Researcher: An exposed loop aspartate stands out at this site on a flavin reductase-like domain-containing protein. The target sequence is MFQSLGAKTFILPTPVFLVGTYDHTGRPNIMTAAWGGICASQPPSIAVSIRKSRWTYNAILERKSFTINIPSRKLAAQSDFAGMHSGRDTDKFTALNLTPVPAEHVDAPGIAECPVIVELTLSHTLELGSHTQFIGEIMDVKVDSACMREDGLPDPALIDPLLFAPLVQEYWAISQFEARAFSAGHALTHSAVLG

The starting binder, a nanobody numbered sequentially along its chain, is DVQLVESGGGLVHPGGSLRLSCAASGRTSDSYRMGWFRQAPGKDREFVAAIRLRLGFTYYADSVQGRFTISRDNDKNSVYLQMNSLKPEDTAVYYCAAVPESRYPTDPSYADYWGRGTQVTVSS

In silico complex, binder last:
């Protein structure tokens, strides 16, 4: 019936975050992280877990500022590259032909080619063995205007975010709209009552 | 246009302190990192320190971190460099510069504006 995989870091989907930071000289860097997500509503907060061996780890602690950039599926190769190479090697922006954009509210570079840029200030850290979880307070969310609907909300289909599948080590993309949240369940309330 | 004017240079003994000032005449936008490069005789200009005018974040070369402090007064369009624990190797002409915040602040080729420089000499 069920096959046990043991204690593995397996959940689907995970996001793909391109984490933007400056170092103490103002040099920009990018790092890919998939172990993160929204973790609080008030204040609005994102968590992202990063190994101590990564150059980005020290940049976040020192500068207390970072961006989270959401790549579209077309940036899969660039996202993979940024996750495999050390931040001690300079200028991943040039190597990947990506454009740094200075964040408006925090001291970190956004990535112009990403449809969503989130600007964060570091609020908490939690040591988790191999990783430190950084909690950032969201200072702003910027969405490419080409990815906005006419009602002024972002369109997930136009954003077309890249997804990650741990364990199998694959990148995936979203499929299609399925249902409206906080609404679709009403059909089952009717069914349960009648049934 | 924008002119940058440095002051505060001079002669000081090793271990001493100096404070450099850079005043901008005209208006730099707040989209700049403003700060200092230095050039010793026979050497290239090298980055010293910068401050992001809009947000106040600071940047330092490894050789000066912990000894120099950069600050700003946006009302006076001025940037200050407090130099402590000065060493003979800090002897140079210090140039005020403004680099767009979209560029790497350590590369002098990206500076839009330069001052004329002020001499700092550290010797016994």
């Amino acid at each position: 019936m069920f096959q046990s995989l043991g204690a593995k870091t397996f959940i689907l989907p995970t996001p793909v975050f391109l984490v933007g930071t400056y170092d103490h000289t103002g040099r920009p860097n990018i790092m890919t992280a998939a172990w993160g997500g929204i973790c609080a509503s008030q204040p609005p907060s994102i968590a992202v877990s990063i190994r101590k061996s990564r150059w980005t780890y020290n940049a976040i602690l020192e500068r207390k500022s970072f961006t989270i950039n959401i790549p579209s599926r077309k940036l899969a190769a660039q996202s993979d590259f940024a996750g495999m190479h050390s931040g001690r090697d300079t200028d991943k922006f040039t190597a990947l032909n990506l454009t740094p954009v200075p964040a408006e509210h925090v001291d970190a570079p956004g990535i112009a080619e990403c449809p969503v840029i989130v600007e964060l200030t570091l609020s908490h850290t939690l040591e988790l063995g191999s990783h430190t979880q950084f909690i950032g307070e969201i200072m702003d969310v910027k969405v490419d205007s080409a990815c906005m609907r006419e009602d002024g909300l972002p369109d997930p289909a136009l954003i077309d975010p890249l997804l990650f599948a741990p364990l199998v080590q694959e990148y995936w993309a979203i499929s299609q709209f399925e249902a409206r949240a906080f609404s679709a369940g009403h059909a089952l309330t009717h069914s349960a009552v009648l049934g | 246009d924008v002119q940058l004017v440095e002051s505060g240079g001079g002669l000081v003994h090793p271990g001493g302190s100096l404070r450099l000032s850079c005043a901008a005449s005209g208006r730099t936008s707040d989209s700049y990192r403003m700060g200092w490069f230095r050039q010793a005789p026979g050497k290239d200009r090298e980055f010293v320190a910068a401050i992001r005018l809009r947000l106040g974040f600071t940047y330092y070369a490894d050789s000066v971190q912990g000894r120099f402090t950069i600050s700003r007064d946006n009302d006076k369009n001025s940037v200050y460099l407090q130099m402590n624990s000065l060493k003979p190797e800090d002897t140079a002409v210090y140039y005020c510069a403004a680099v767009p915040e979209s560029r790497y602040p350590t590369d002098p080729s990206y500076a839009d504006y330069w001052g004329r420089g002020t001499q700092v000499t550290v010797s016994s």

How do they meet?

Modeller: That aspartate, target D107, touches binder R52, F57 and Y59 in CDR2. The binder's framework meets target H24, and CDR3 reaches from target T25 to D91 and P102. Every structure and binding effect here comes from computation, not measurement.

Researcher: Taking the start as the incumbent, our best so far, characterise P to Y at position 105 with T to K at position 106.

Modeller: Predicted binding suffers badly. In CDR3, P105 rests on target G26 and T106 on target T25, whereas the variant has no reliable placement. Larger side chains may crowd that loop, though either mutation could be responsible.

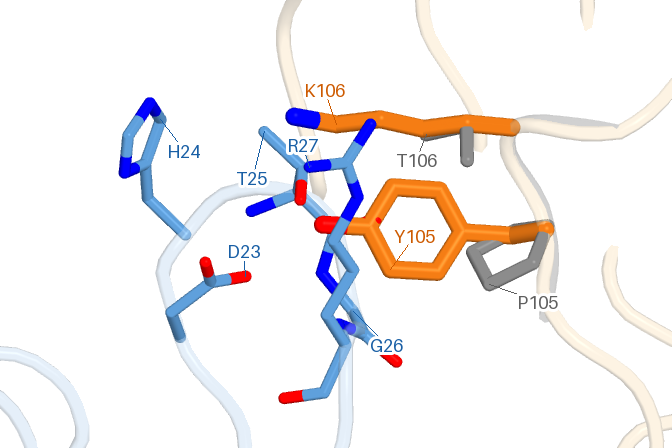
P to Y at position 105 and T to K at position 106, overlaid on the earlier pose near target T25 and G26, with old side chains gray, new ones orange and target residues blue. Here and below, any dashes link polar atoms that lie close in one sampled model; the text goes by what most predictions agree on, which may be fewer bonds.

Researcher: Should F to L at position 57 bind worse than the incumbent?

Modeller: Yes, far worse, by prediction. Binder F57 lies against target D107, and with leucine the docking becomes uncertain. Leucine is still hydrophobic, so the flat ring probably matters.

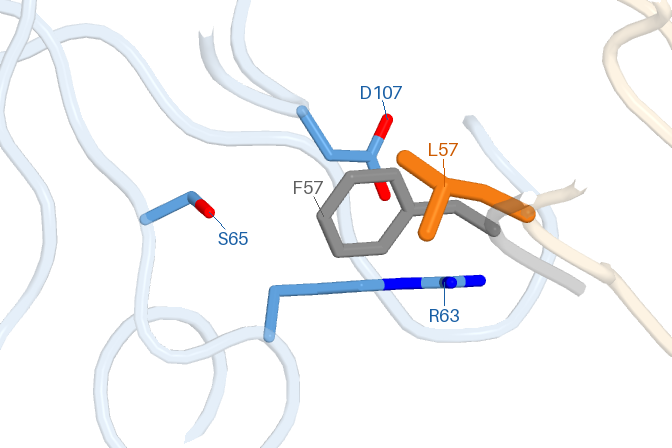
F to L at position 57, near target R63 and D107.

Researcher: Does R to K at position 33, with L to E at position 55 and T to V at position 106, bind more tightly?

Modeller: No, modelled binding is weaker. Binder K33 loses arginine's faint CDR1 contacts, E55 leaves target V106 and only grazes A103 and E104, and the new valine just brushes target T25. Despite gains elsewhere, binder R52 and R54 lose some polar contacts. Glutamate may be unwelcome beside target E104, but it is not tested alone.

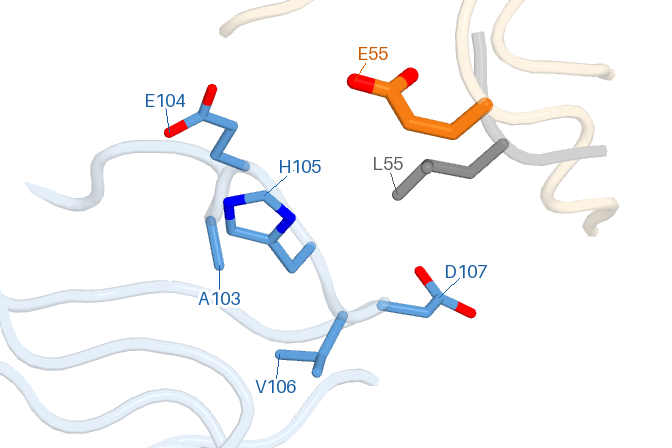
L to E at position 55, near target A103, E104 and V106.

Researcher: Is R to K at position 52 with Y to H at position 104 a stronger or weaker binder?

Modeller: Weaker, as predicted. Binder K52 keeps the salt bridge to target D107 but drops the backbone hydrogen bonds to target A103 and V106. In CDR3, H104 touches target R27 and P28 but lacks tyrosine's hydrogen bond to D91, perhaps because it is shorter. The two effects cannot be separated.

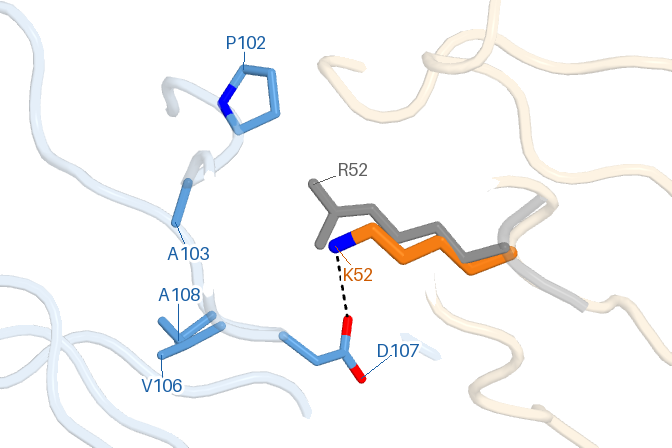
R to K at position 52, near target A103, V106 and D107.

Researcher: Claim: R to Y at position 52, F to D at position 57 and T to L at position 106 together match the incumbent. True or false?

Modeller: False; the variant is expected to bind far worse. No credible arrangement replaces the old contacts with target A103, V106, D107 and T25. Binder D57 would put negative charge beside target D107, one plausible cause among several.

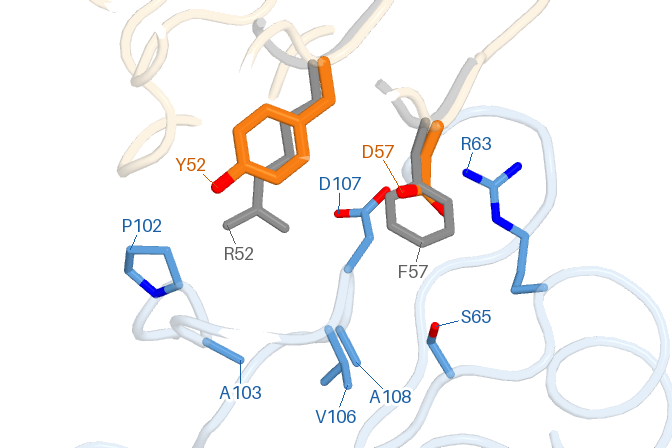
R to Y at position 52 and F to D at position 57, near target R63, V106 and D107.

Researcher: Is Y to T at position 59 tolerated without loss of affinity?

Modeller: No, much predicted affinity is lost. Binder Y59 spans target H24, T25, G26 and R63 and hydrogen bonds to D107. With threonine the complex is poorly defined, presumably because so short a side chain cannot bridge those segments.

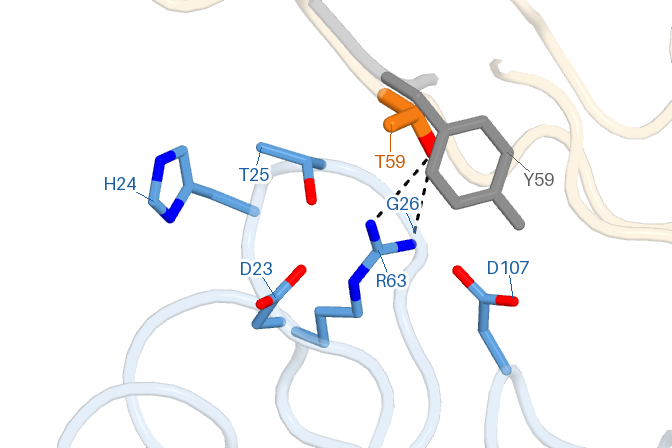
Y to T at position 59, near target H24, T25, G26, R63 and D107.

Researcher: What is the effect of R to G at position 52?

Modeller: Computed binding is about unaltered, and the incumbent stays. Glycine gives up the salt bridge to target D107 and the hydrogen bonds to A103 and V106. The contacts don't explain this tolerance, but it suggests those bonds add little overall.

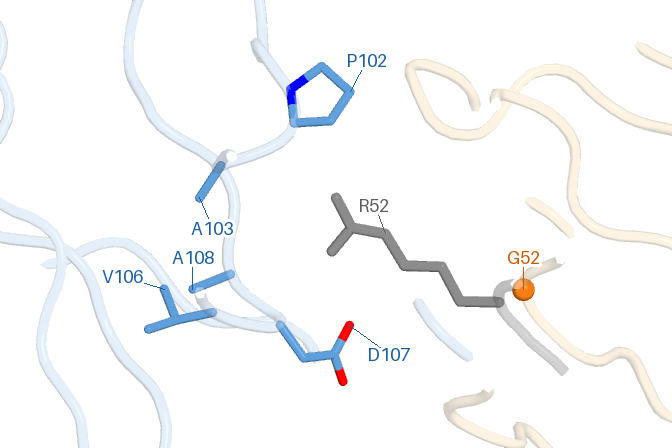
R to G at position 52, near target A103, V106 and D107.

Researcher: Would P to V at position 105 bind worse?

Modeller: No, it is predicted to bind better, and becomes the incumbent. Proline sits against target G26, while valine only skims T25 and G26, and binder Y59 loses its packing on target H24. Added contact is not the explanation; perhaps CDR3 settles more easily without proline's constraint.

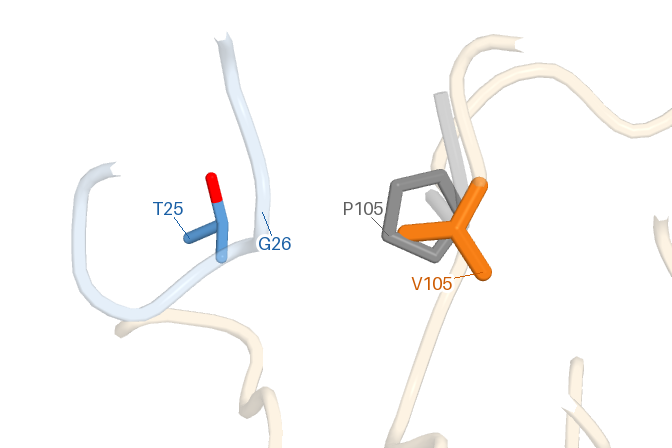
P to V at position 105, near target T25 and G26.

Researcher: Does S to F at position 102 with Y to D at position 104 tighten binding?

Modeller: No, predicted binding is much weaker. Binder S102 grazes target P100 and P102, and Y104 covers target P28 and hydrogen bonds to D91. The variant finds no dependable fit. Aspartate could repel D91, or phenylalanine could be too bulky.

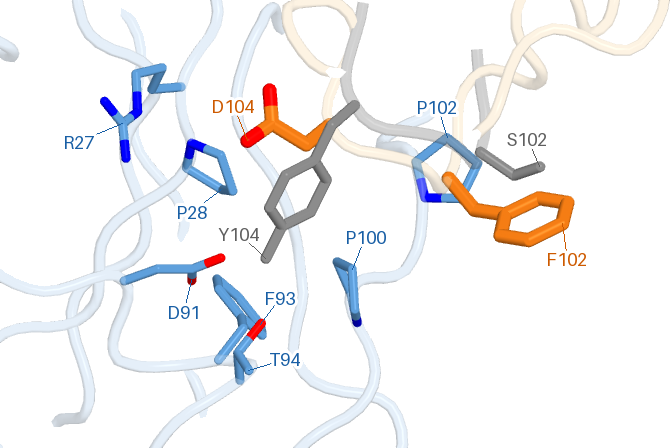
S to F at position 102 and Y to D at position 104, near target P28, D91, P100 and P102.

Researcher: Stronger or weaker: R to K at position 54, S to E at position 102 and V to P at position 105?

Modeller: Far weaker in the model. Binder K54 loses arginine's packing and backbone hydrogen bond at target E104. Binder E102 meets target P102 and proline returns to G26, but binder T106 leaves target T25. Undoing the helpful valine probably contributes, though its share is unknown.

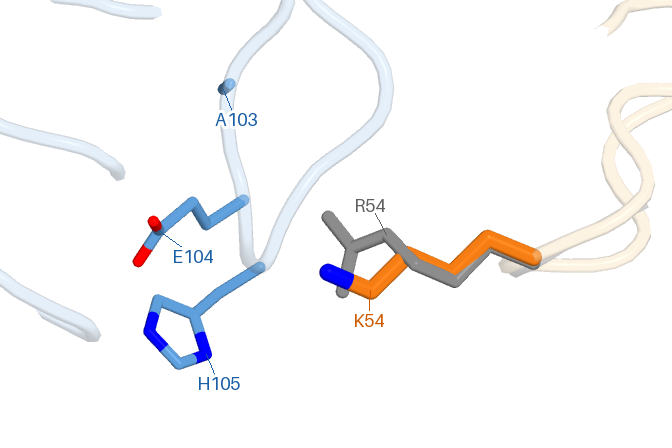
R to K at position 54, near target A103 and E104.

Researcher: Claim: L to F at position 55, T to R at position 58 and Y to I at position 59 leave binding about equal.

Modeller: False; predicted binding is far worse. Binder L55 normally touches target V106, the T58 backbone bonds to target R63, and Y59 links T25, G26, R63 and D107. The variant's position is unresolved. Losing Y59 is a likely cause, given the threonine result.

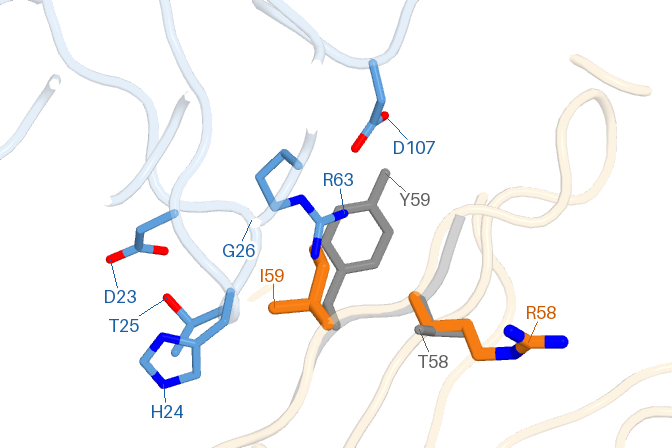
T to R at position 58 and Y to I at position 59, overlaid on the earlier pose near target T25, R63 and D107.

Researcher: Is R to Y at position 33 with T to S at position 106 tolerated?

Modeller: Yes, predicted affinity even improves, and both mutations are carried forward. Binder Y33 trades a hydrogen bond to target Y22 for a light touch, and S106 eases off target T25. Binder R52 loses its salt bridge, but F57 gains packing on target V106, and Y104 on target P100. That nonpolar contact may explain the gain, which belongs to the pair.

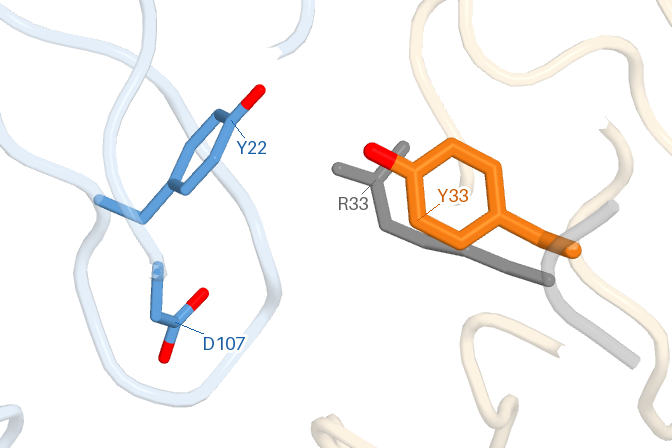
R to Y at position 33, near target Y22 and D107.

Researcher: Characterise R to W at position 52, Y to H at position 104 and S to E at position 106.

Modeller: Modelled binding suffers severely. The incumbent's R52 bonds to the backbone of target A103, Y104 touches target P28, D91 and P100, and S106 brushes target T25. The variant cannot be placed with confidence. Tryptophan's bulk, histidine's shorter reach or glutamate's charge could each be responsible.

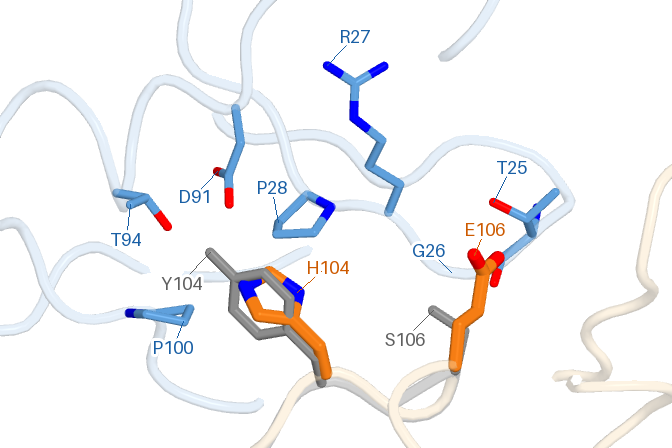
Y to H at position 104 and S to E at position 106, overlaid on the earlier pose near target T25, P28 and D91.

Researcher: Should Y to M at position 32, V to L at position 99 and S to G at position 102 bind worse?

Modeller: No, this variant should bind better by prediction, and it takes over as incumbent. In CDR1, M32 reaches target P102, where tyrosine made no lasting contact. Binder G102 grazes target Y22 and P102, while position 99 stays off the interface. Binder F47 gains target T25 and R103 gains target T99, although Y104 loses its hydrogen bond to D91. Flexible, nonpolar methionine plausibly suits a proline surface, but no mutation is isolated.

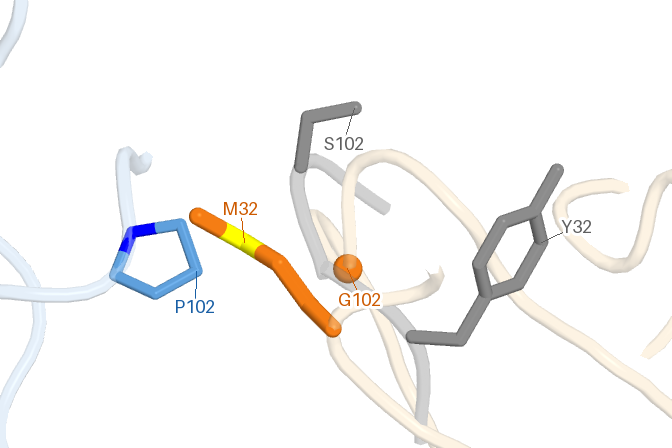
Y to M at position 32 and S to G at position 102, near target P102.

Researcher: Do the binder mutations D to S at position 107, P to A at position 108 and S to A at position 109 tighten binding?

Modeller: No, computed binding is essentially unchanged, so they are not kept. These CDR3 positions make no persistent target contact before or after. Binder Y104 regains its hydrogen bond to target D91, without evident benefit.

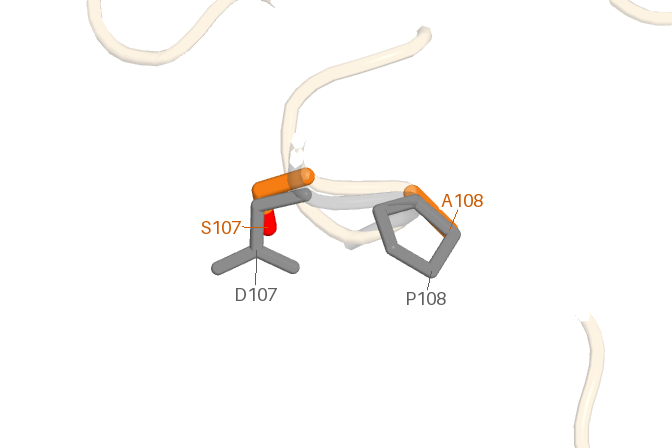
D to S at position 107 and P to A at position 108, with no target residue close enough to draw.

Researcher: Is R to K at position 54, with P to A at position 108 and S to A at position 109, stronger or weaker?

Modeller: Neither; it is predicted to be on par with the incumbent, which stays. Binder R54 has by now lost its hold on target E104, so lysine probably has little to disrupt. Neither it nor the alanines engage the target, though binder Y104 again bonds to target D91.

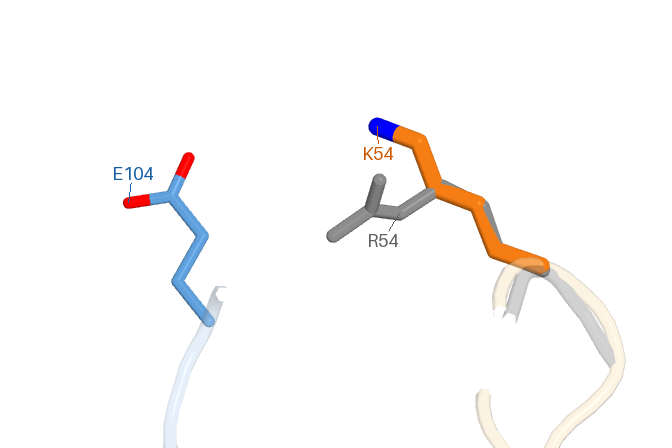
R to K at position 54, near target E104.

Researcher: Claim: S to A at position 109 alone binds about as well as the incumbent.

Modeller: True, according to the prediction, and the incumbent stands. Neither side chain keeps contact with the target, so the hydroxyl appears dispensable.

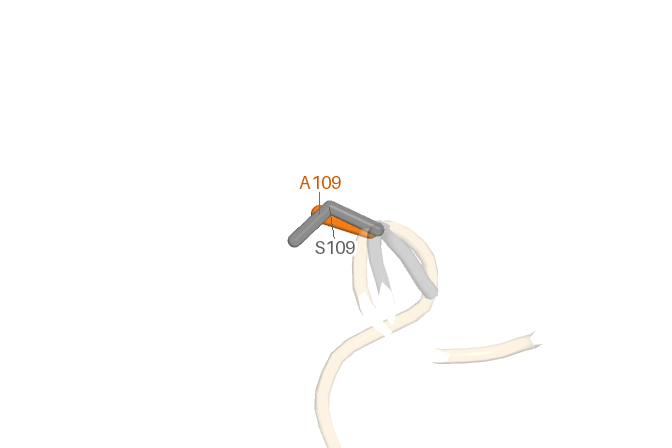
S to A at position 109, with no target residue close enough to draw.

Researcher: Which design is best overall?

Modeller: The incumbent carrying M32, Y33, L99, G102, V105 and S106. It has a confidently modelled interface and is predicted to bind far better than the start. Its sequence is DVQLVESGGGLVHPGGSLRLSCAASGRTSDSMYMGWFRQAPGKDREFVAAIRLRLGFTYYADSVQGRFTISRDNDKNSVYLQMNSLKPEDTAVYYCAALPEGRYVSDPSYADYWGRGTQVTVSS

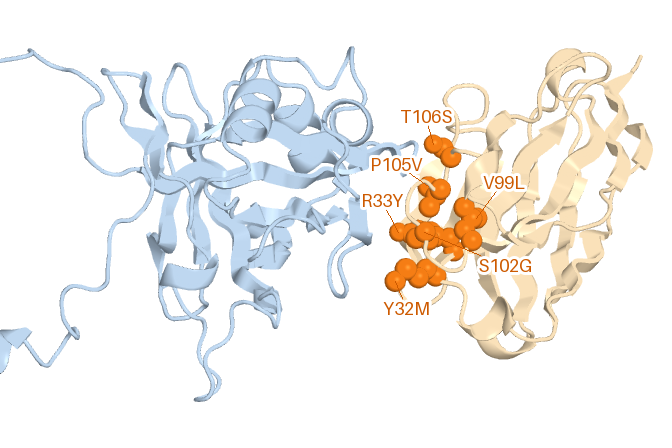
The final complex, with the target pale blue, the binder pale orange and side chains that differ from the start as orange spheres.

Researcher: What does this target want from a binder?

Modeller: The predictions favor aromatic side chains around target D107: binder F57 against V106 and D107, and Y59 bridging the H24 loop, R63 and D107. Binder Y60 and D62 hydrogen bond to target H24, and the T58 backbone to target R63. They also favor nonpolar cover for the target's prolines, with binder M32 and Y33 on P102, and binder Y104 on P28 and P100, its hydroxyl now bonding to target T94.

Beside target T25 and G26, valine is preferred to proline at binder position 105, and small residues at 102 and 106 accompany the gains. Avoid removing the rings at 57 and 59. Bulk at 52, 102, 105 or 106, replacing Y104, and acids facing the target's acids all look risky, though only from combined mutations. The R52 salt bridge and binder positions 107 to 109 appear to matter little.